# Nanobody mutations against a Sphingomonas DUF6916 protein

The starting design was a 116-residue nanobody set against strands and neighbouring loops of a DUF6916 domain-containing protein from Sphingomonas. All structures and outcomes described here came from computational models, and none was checked by experiment.

Target sequence: MTALCLSDFAAGTIYDVSGGDAAYPLTLHKAQALSDSGREGGSFRLEFLGPGEPVLPQGTYRFTRGGEDGHEIFIVPVAREADNIRYEAVFY

Starting nanobody: QVQLVESGGGLVQPGGRLRLSCAASGFTSSLVVMQWYRQSPGTERELVAAINLRLDVTDYGDSVKGRFTISRDNAKTTVYLEMNSLKPEDTATYYCSAWEGINRYWGRGTQVTVSS

A model of the two together, with the target as the first chain:
């Protein structure tokens, strides 16, 4: 497993996000560096926006772009904003 | 049930341009993301472009970035793919995809052939 780093992510990317039988479109809204923790790949956080329904429970999901090169990312729903649910992933 | 109808494909010379359209109907709630994929015989479908209809955020496959543009109409029921500087390697069947919540739908595709 290759350590993910901030440069692997670009704001505006639209991911197909899957877990179990469900799939869900999330858009990367923000990718932000964090204070160094010693983590291989650096420390950073990602914010994703998804549809207002349904809310994905926190957990690890497979994020793919165009059906390939998936990443396993742990996300937490952190807010409801207008018609979107905001999710956060922290790599620390 | 959501139905997606692509149009605008055809035969064009290298360096030419085409505009594809994908009209969506039958949805009961707002569509969230619409995408263009393409596939040549013997290959897997590859992402060409995507638009988040609520945020107006776009994403492009590396091979088309800078040459293709995805957009949508004001009603968010039709998306377009403006294809410029077409190359023979862009030859493929182009498929529209749309998300309504957790449900994904596909069109039947439209053929684009770039050949001298």
């Amino acid at each position: 497993m290759t350590a993910l780093c901030l440069s692997d992510f670009a704001a505006g990317t639209i991911y197909d996000v899957s877990g179990g039988d469900a799939a869900y479109p999330l858009t990367l809204h923000k990718a932000q560096a964090l204070s160094d923790s010693g983590r291989e790949g650096g420390s950073f956080r990602l914010e994703f926006l998804g549809p207002g329904e349904p809310v994905l429970p926190q957990g690890t999901y497979r994020f793919t772009r165009g059906g390939e090169d998936g990443h396993e990312i742990f996300i937490v729903p952190v807010a409801r904003e207008a018609d979107n649910i905001r999710y956060e992933a922290v790599f620390y | 049930q959501v139905q997606l109808v692509e149009s605008g494909g055809g035969l064009v010379q290298p360096g030419g341009r085409l505009r594809l359209s994908c009209a969506a109907s039958g949805f009961t709630s707002s569509l969230v993301v619409m995408q263009w994929y393409r596939q040549s015989p013997g290959t897997e479908r590859e992402l060409v472009a995507a638009i988040n209809l609520r945020l107006d955020v776009t994403d492009y496959g590396d091979s088309v970035k800078g040459r293709f543009t995805i957009s949508r109409d004001n009603a968010k029921t039709t998306v377009y793919l403006e294809m410029n500087s077409l190359k023979p390697e862009d030859t493929a069947t182009y498929y529209c995809s749309a998300w309504e919540g957790i449900n994904r739908y596909w069109g039947r595709g439209t053929q684009v052939t770039v050949s001298s």

Residues are numbered sequentially along each chain, without an antibody numbering scheme. The nanobody's CDR1 rested on target Ile14, Pro25 and Pro51, while CDR2 lay across target Gly12 to Ile14, Thr27 and Leu49. CDR3 covered target Ala23 to Pro25 and reached Asp16 and Pro54, and the framework met target Arg65 and Gly66. Each candidate was made from, and compared with, the best design up to that point, called the reference.

## The end of CDR2

The first candidate had glutamine in place of binder Asp59, which packed against target Thr13, hydrogen-bonded to the Ile14 backbone and formed a salt bridge with Arg65. This was predicted to weaken binding greatly, and no reliable pose emerged. Glutamine is longer and neutral, so it probably could neither complement the arginine's charge nor keep the same backbone bond.

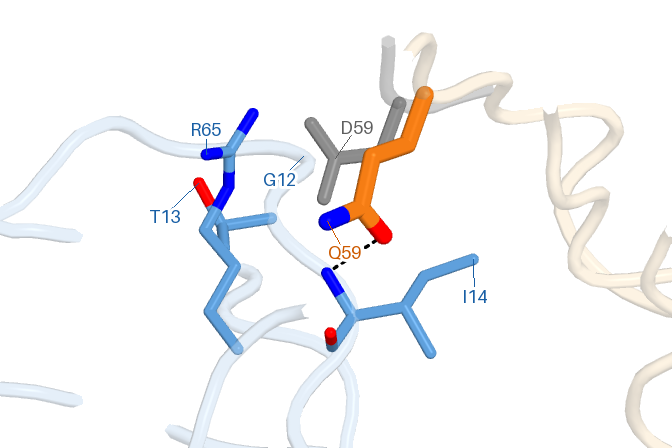
Glutamine (orange) in place of binder Asp59 (gray), with target Gly12, Thr13, Ile14 and Arg65 in blue. Here and below, any dashes link polar atoms that lie close in one sampled model; only those that persist from model to model count as bonds in the text.

Next door, glutamine was put in place of binder Thr58, which only grazed target Gly12. Predicted binding was essentially unchanged, and the starting design remained the reference. The glutamine made the same faint contact, suggesting a position peripheral to the interface.

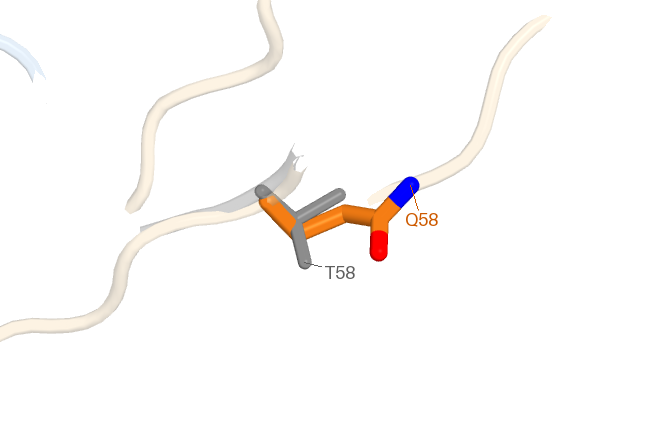
Glutamine in place of binder Thr58, with no target residue near enough to be drawn.

## CDR3 and CDR2 along the target's strands

Binder Arg104 formed a salt bridge with target Asp16, and one candidate carried proline in its place. The mutation was predicted to diminish binding sharply and left the pose uncertain. Proline removes the charge and restricts the backbone, and either effect could have contributed.

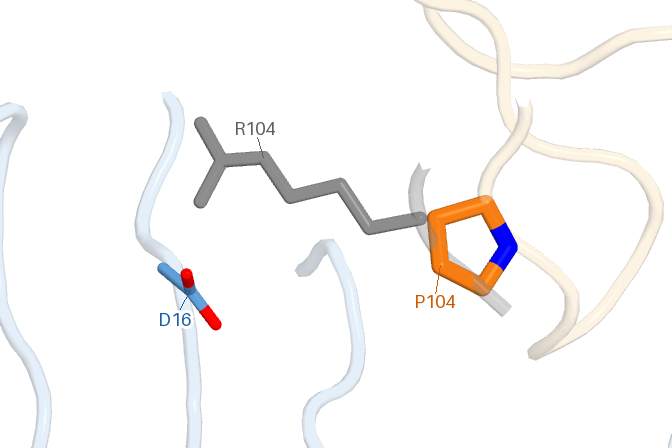
Proline in place of binder Arg104, shown with target Asp16.

Glutamine in place of Arg104 offered target Asp16 a neutral polar neighbour instead. It too was predicted to weaken binding greatly, without a dependable pose. Since glutamine imposes no unusual backbone constraint, the loss of arginine's charge and reach seemed the simpler explanation for both results.

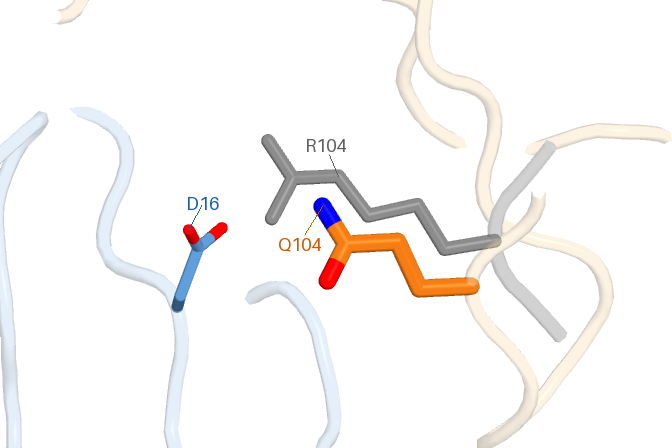
Glutamine in place of binder Arg104, shown with target Asp16.

Another candidate had methionine in place of binder Trp99, whose rings lay against target Ala23, Tyr24 and Pro25. Binding was predicted to weaken severely, and the complex could not be modelled with confidence. Methionine is hydrophobic but narrow and flexible, and presumably could not cover this stretch of strand as a broad, flat indole does.

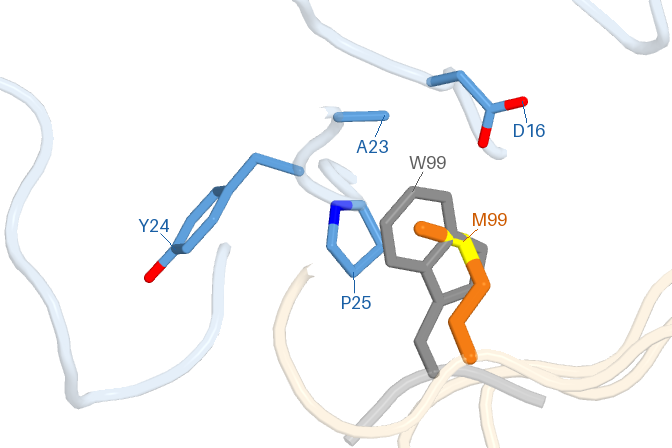
Methionine in place of binder Trp99, with target Asp16, Ala23, Tyr24 and Pro25.

Tyrosine was then tried in place of binder Arg104, the salt-bridge partner of target Asp16. This was predicted to diminish binding greatly, again with no settled pose. Tyrosine has bulk and can donate a hydrogen bond, but it shares with proline and glutamine the lack of a positive charge, which strengthened the case for the ion pair.

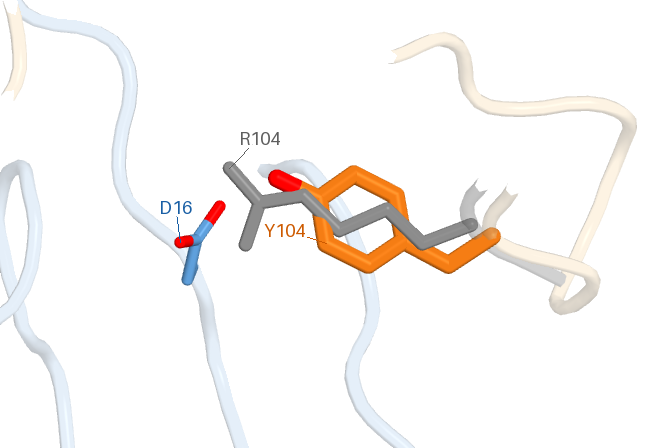
Tyrosine in place of binder Arg104, shown with target Asp16.

In CDR2, histidine went in place of binder Ala50, which sat against target Ile14. The candidate was predicted to weaken binding by a wide margin and had no trustworthy pose. A polar ring probably did not fit where a methyl group had met the isoleucine.

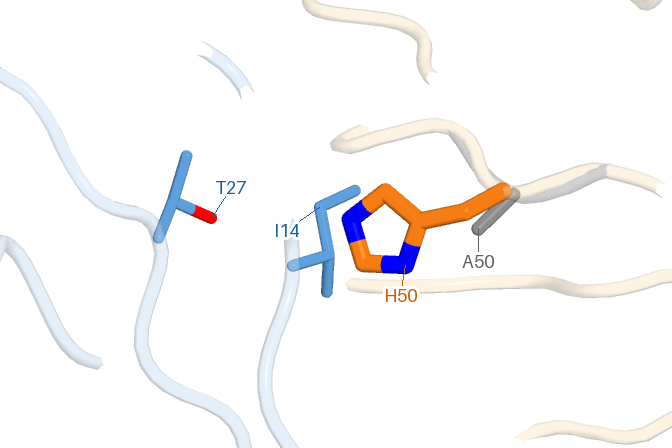
Histidine in place of binder Ala50, laid onto the reference pose, with target Ile14 and Thr27.

Arginine in place of binder Trp99 put a charged side chain at the contact with target Ala23, Tyr24 and Pro25. It was predicted to weaken binding, though less severely than methionine, and its pose was also uncertain. Neither replacement supplies an aromatic face, which may account for both losses, but the difference between them remained unexplained.

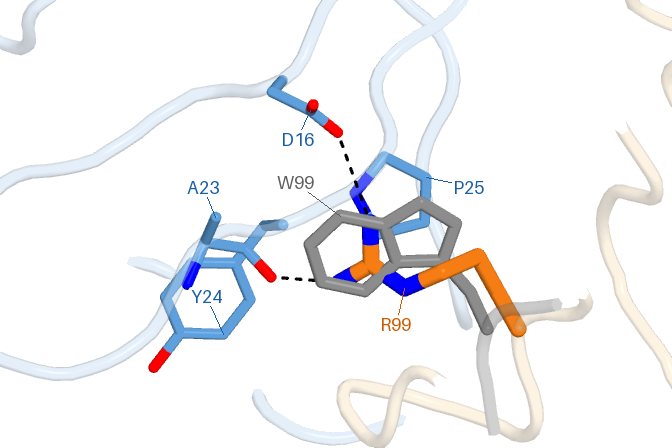
Arginine in place of binder Trp99, with target Asp16, Ala23, Tyr24 and Pro25.

Binder Leu55 packed against target Thr27 and Leu49, and the next mutation put arginine in its place. Binding was predicted to diminish steeply, with no convincing placement of the nanobody. A long, charged side chain was probably a poor substitute in a leucine-to-leucine contact.

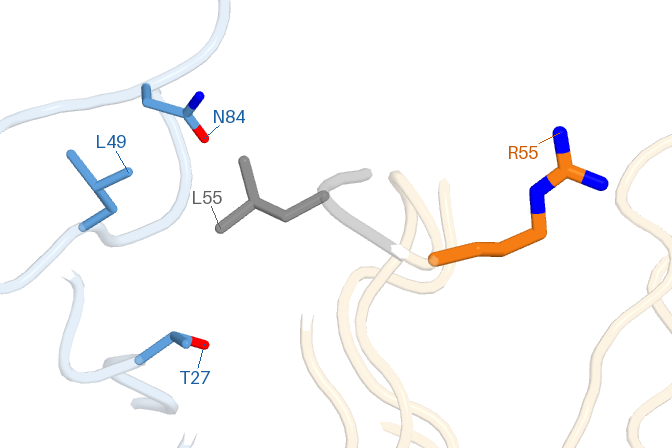
Arginine in place of binder Leu55, laid onto the reference pose, with target Thr27, Leu49 and Asn84.

## The CDR3 tip near target Tyr24 and Pro54

Phenylalanine was introduced in place of binder Ile102, which touched target Tyr24 and Pro54. This mutation was predicted to strengthen binding, and the candidate became the reference. The ring kept both contacts and extended to target Ala22 and Leu56, apparently filling more of a hydrophobic patch between strand and loop. Elsewhere, binder Gln35 gained a hydrogen bond to target Asp16, and binder Arg54 exchanged its bond to the backbone of target Asp83 for packing and a salt bridge with that residue.

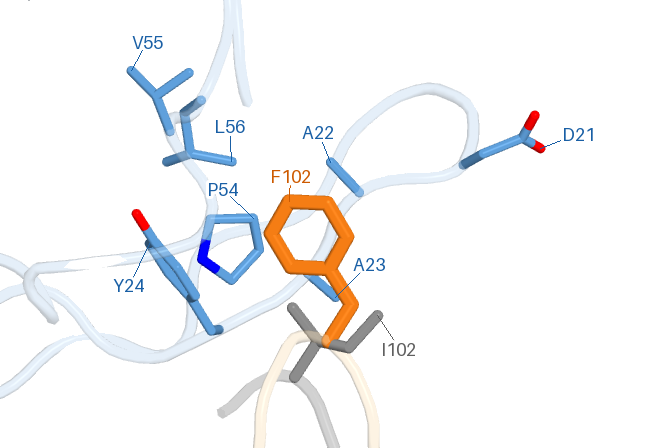
Phenylalanine in place of binder Ile102, with target residues including Ala22, Tyr24, Pro54 and Leu56.

With Phe102 carried forward, serine was tested in place of binder Gly101, which lightly brushed target Ala23, Tyr24 and Pro54. The change was predicted to weaken binding greatly. Serine formed a hydrogen bond to the backbone of target Glu53, but binder Gln35 and Tyr37 lost their bonds to target Asp16, and the salt bridge from binder Arg54 to target Asp83 disappeared. Even a small side chain may have shifted the loop and the nanobody's seating.

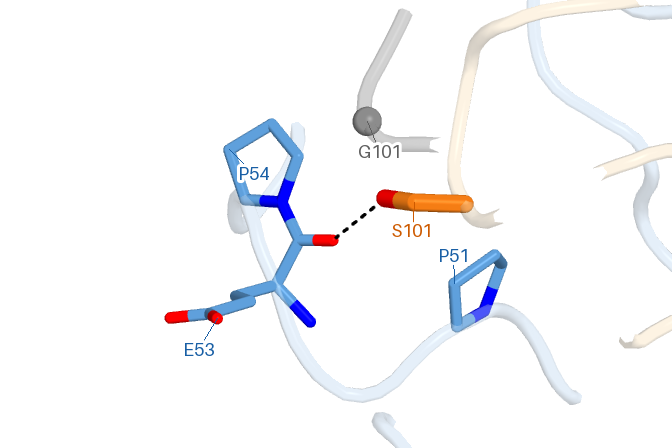
Serine in place of binder Gly101, with target Pro51, Glu53 and Pro54.

Leucine in place of Gly101 brought a larger, nonpolar group to the same lightly touching position. Here too, binding was predicted to diminish greatly. The leucine only skimmed target Pro25 and Glu53, and the same distant bonds were lost. That two such different residues behaved alike suggested a need for glycine's small size or backbone freedom.

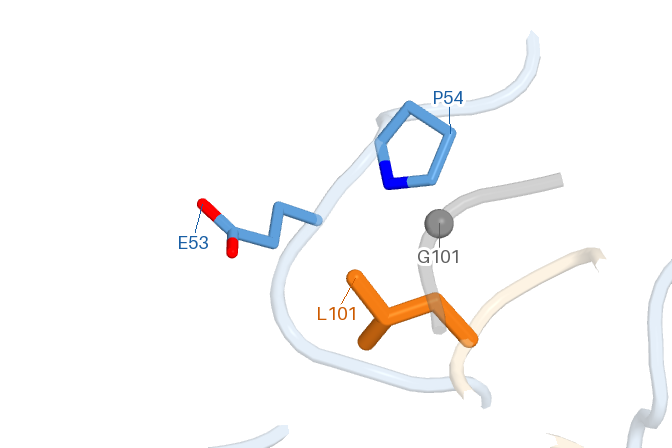
Leucine in place of binder Gly101, with target Glu53 and Pro54.

The next candidate had leucine in place of binder Phe102, which contacted target Ala22, Tyr24, Pro54 and Leu56. This was predicted to weaken binding sharply. Leucine retained only Tyr24 and Pro54, so hydrophobicity without the ring's reach appeared insufficient. Binder Gln35 also lost its bond to target Asp16 and binder Asp59 its packing on target Ile14, while binder Arg54 regained its bond to the target Asp83 backbone.

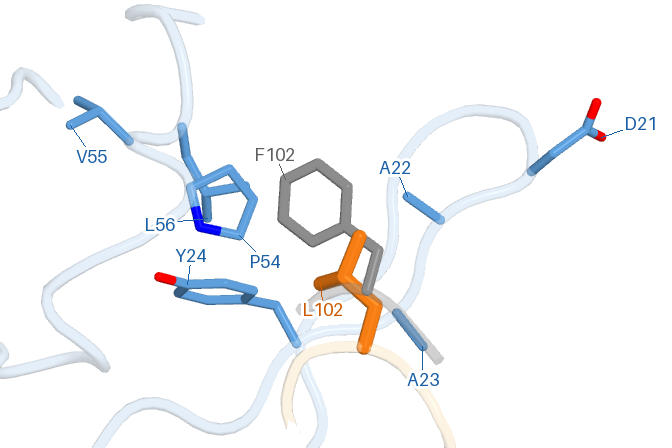
Leucine in place of binder Phe102, with target residues including Ala22, Tyr24, Pro54 and Leu56.

Valine in place of Phe102 presented a still smaller side chain to that patch. It was predicted to diminish binding, although less than leucine did. It likewise reached only target Tyr24 and Pro54, consistent with an underfilled site. Other contacts held, which may explain the milder loss.

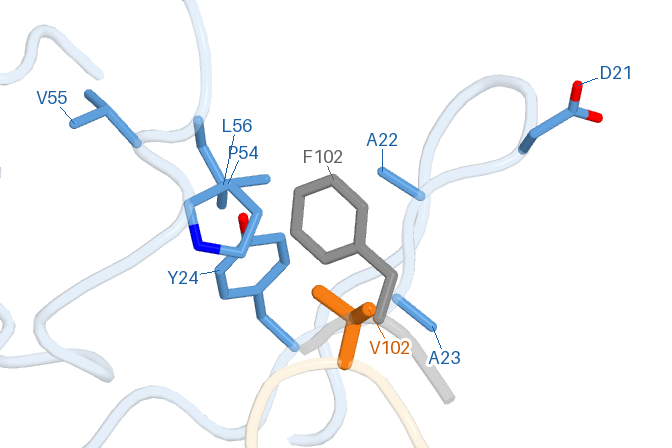
Valine in place of binder Phe102, with target residues including Ala22, Tyr24, Pro54 and Leu56.

Histidine in place of Phe102 set a smaller, polar ring against the same surface. The mutation was predicted to weaken binding. Contact with target Ala22 and Leu56 was lost, as were the bonds from binder Gln35 and Tyr37 to target Asp16. Aromatic character alone did not seem to be enough.

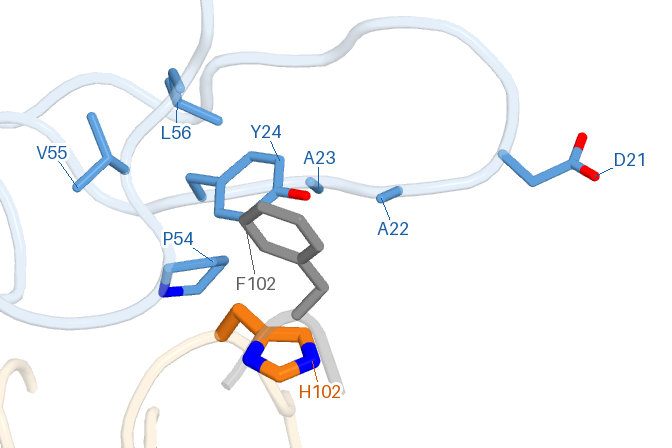
Histidine in place of binder Phe102, with target residues including Ala22, Tyr24, Pro54 and Leu56.

## CDR2 opposite target Thr27

Binder Asn52 hydrogen-bonded to target Thr27, and arginine was put in its place. Binding was predicted to weaken drastically, and no reliable pose was found. Arginine was probably too long for a spot occupied by a short amide.

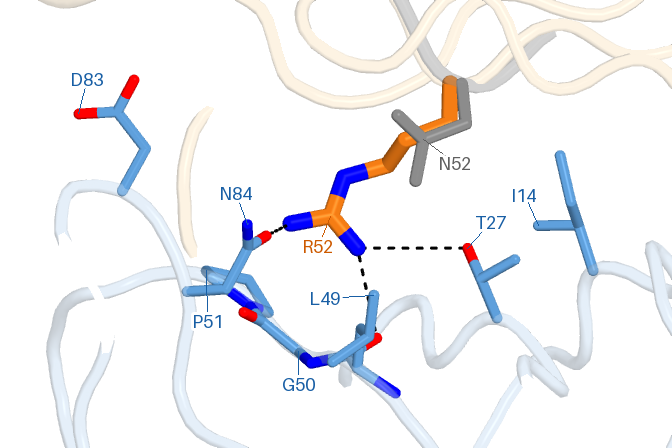
Arginine in place of binder Asn52, with target residues including Ile14, Thr27, Leu49 and Asp83.

Glutamine in place of Asn52 kept the amide that had bonded to target Thr27 and added one methylene group. This was also predicted to diminish binding greatly. The hydrogen bond vanished, leaving glancing contacts with target Ile14 and Thr27. Binder Val57 gained packing on that threonine, but binder Gln35 lost its bond to target Asp16. Both replacements suggested that side-chain length mattered here.

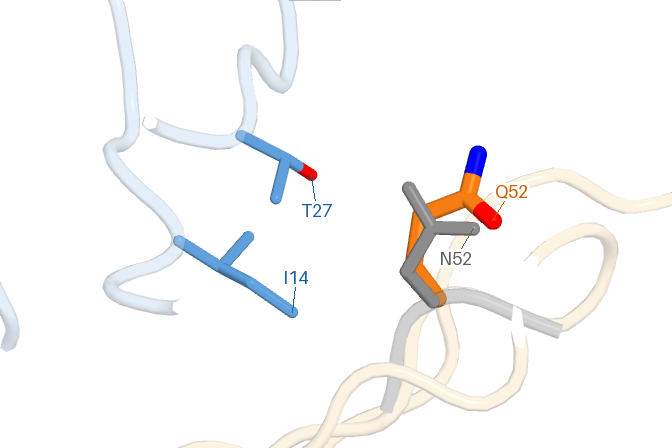
Glutamine in place of binder Asn52, with target Ile14 and Thr27.

## CDR3 positions 102 and 100

Tyrosine in place of binder Phe102 added a hydroxyl to the ring lying among target Ala22, Tyr24, Pro54 and Leu56. It was predicted to weaken binding greatly. The ring kept Tyr24 and Pro54 but left Ala22 and Leu56 for target Pro25, Pro51 and Glu53, and the tyrosine hydrogen-bonded to the Pro54 backbone. The bond from binder Gln35 to target Asp16 was lost. The hydroxyl may have been unsuited to the hydrophobic patch, redirecting the ring to contacts that did not compensate.

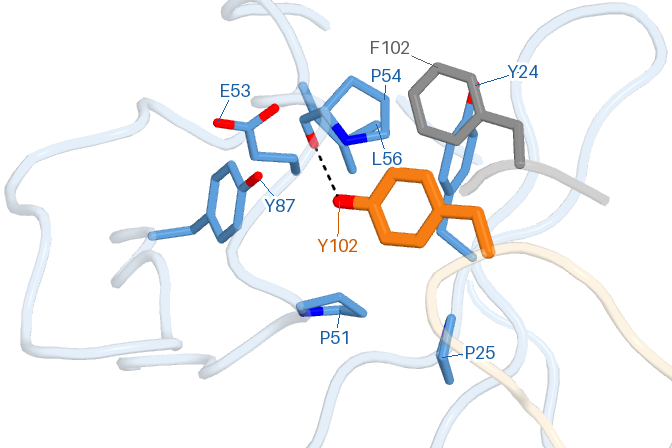
Tyrosine in place of binder Phe102, with target residues including Tyr24, Pro25, Pro51, Glu53 and Pro54.

Arginine in place of binder Glu100 reversed the charge of a residue with no persistent target contact. The mutation was predicted to boost binding, and this candidate became the reference. Arg100 made no lasting contact either, but binder Phe102 gained packing on target Val55 and a backbone-to-backbone hydrogen bond with target Ala23. Meanwhile, binder Arg54 lost its salt bridge to target Asp83, and binder Asp59 lost its packing on target Thr13 and its bond to the Ile14 backbone. The contacts did not clearly explain the gain, though an altered CDR3 conformation or a better charge match to nearby acidic target residues was plausible.

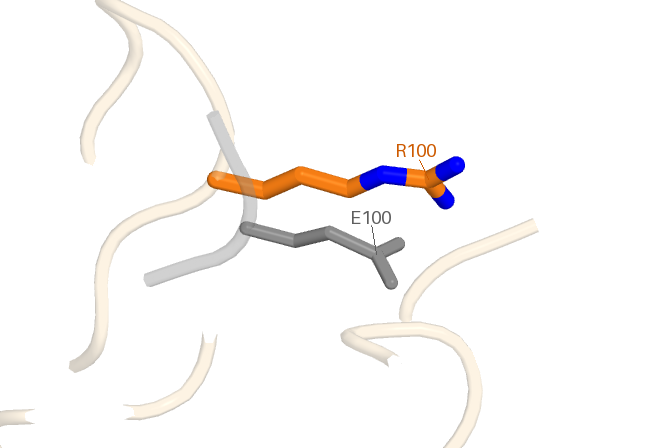
Arginine in place of binder Glu100, with no target residue near enough to be drawn.

## The complete interface

The best design combined phenylalanine in place of Ile102 with arginine in place of Glu100. Together these were predicted to strengthen binding greatly relative to the start, and the interface was modelled with confidence.

Final nanobody: QVQLVESGGGLVQPGGRLRLSCAASGFTSSLVVMQWYRQSPGTERELVAAINLRLDVTDYGDSVKGRFTISRDNAKTTVYLEMNSLKPEDTATYYCSAWRGFNRYWGRGTQVTVSS

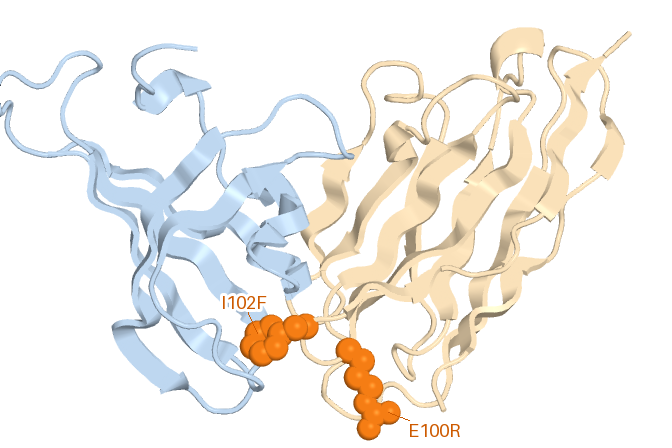
The final complex, with the target in pale blue, the binder in pale orange and side chains that differ from the start as orange spheres.

The predictions favored a binder with two aromatic contacts in CDR3: Trp99 across target Ala23 to Pro25, and Phe102 between target Ala22, Tyr24 and the Pro54 to Pro57 loop. They also favored complementary charges, with binder Arg104 facing target Asp16 and binder Asp59 facing target Arg65. In CDR2 they preferred small Ala50 against target Ile14, short, polar Asn52 at target Thr27, and hydrophobic Leu55 on target Leu49. Glycine was preferred at binder position 101 and arginine over glutamate at 100, while 58 tolerated glutamine. Binder Gln35 and Tyr37 also bonded to target Asp16 in the final model, although neither was mutated.

The changes to avoid, according to the predictions, were neutralizing either salt bridge, enlarging binder residues 50, 52 or 101, putting a positive charge at 55, and giving 99 or 102 a smaller or more polar side chain. A new hydrogen bond, as with Ser101 or Tyr102, was not enough to improve predicted binding when existing contacts were lost.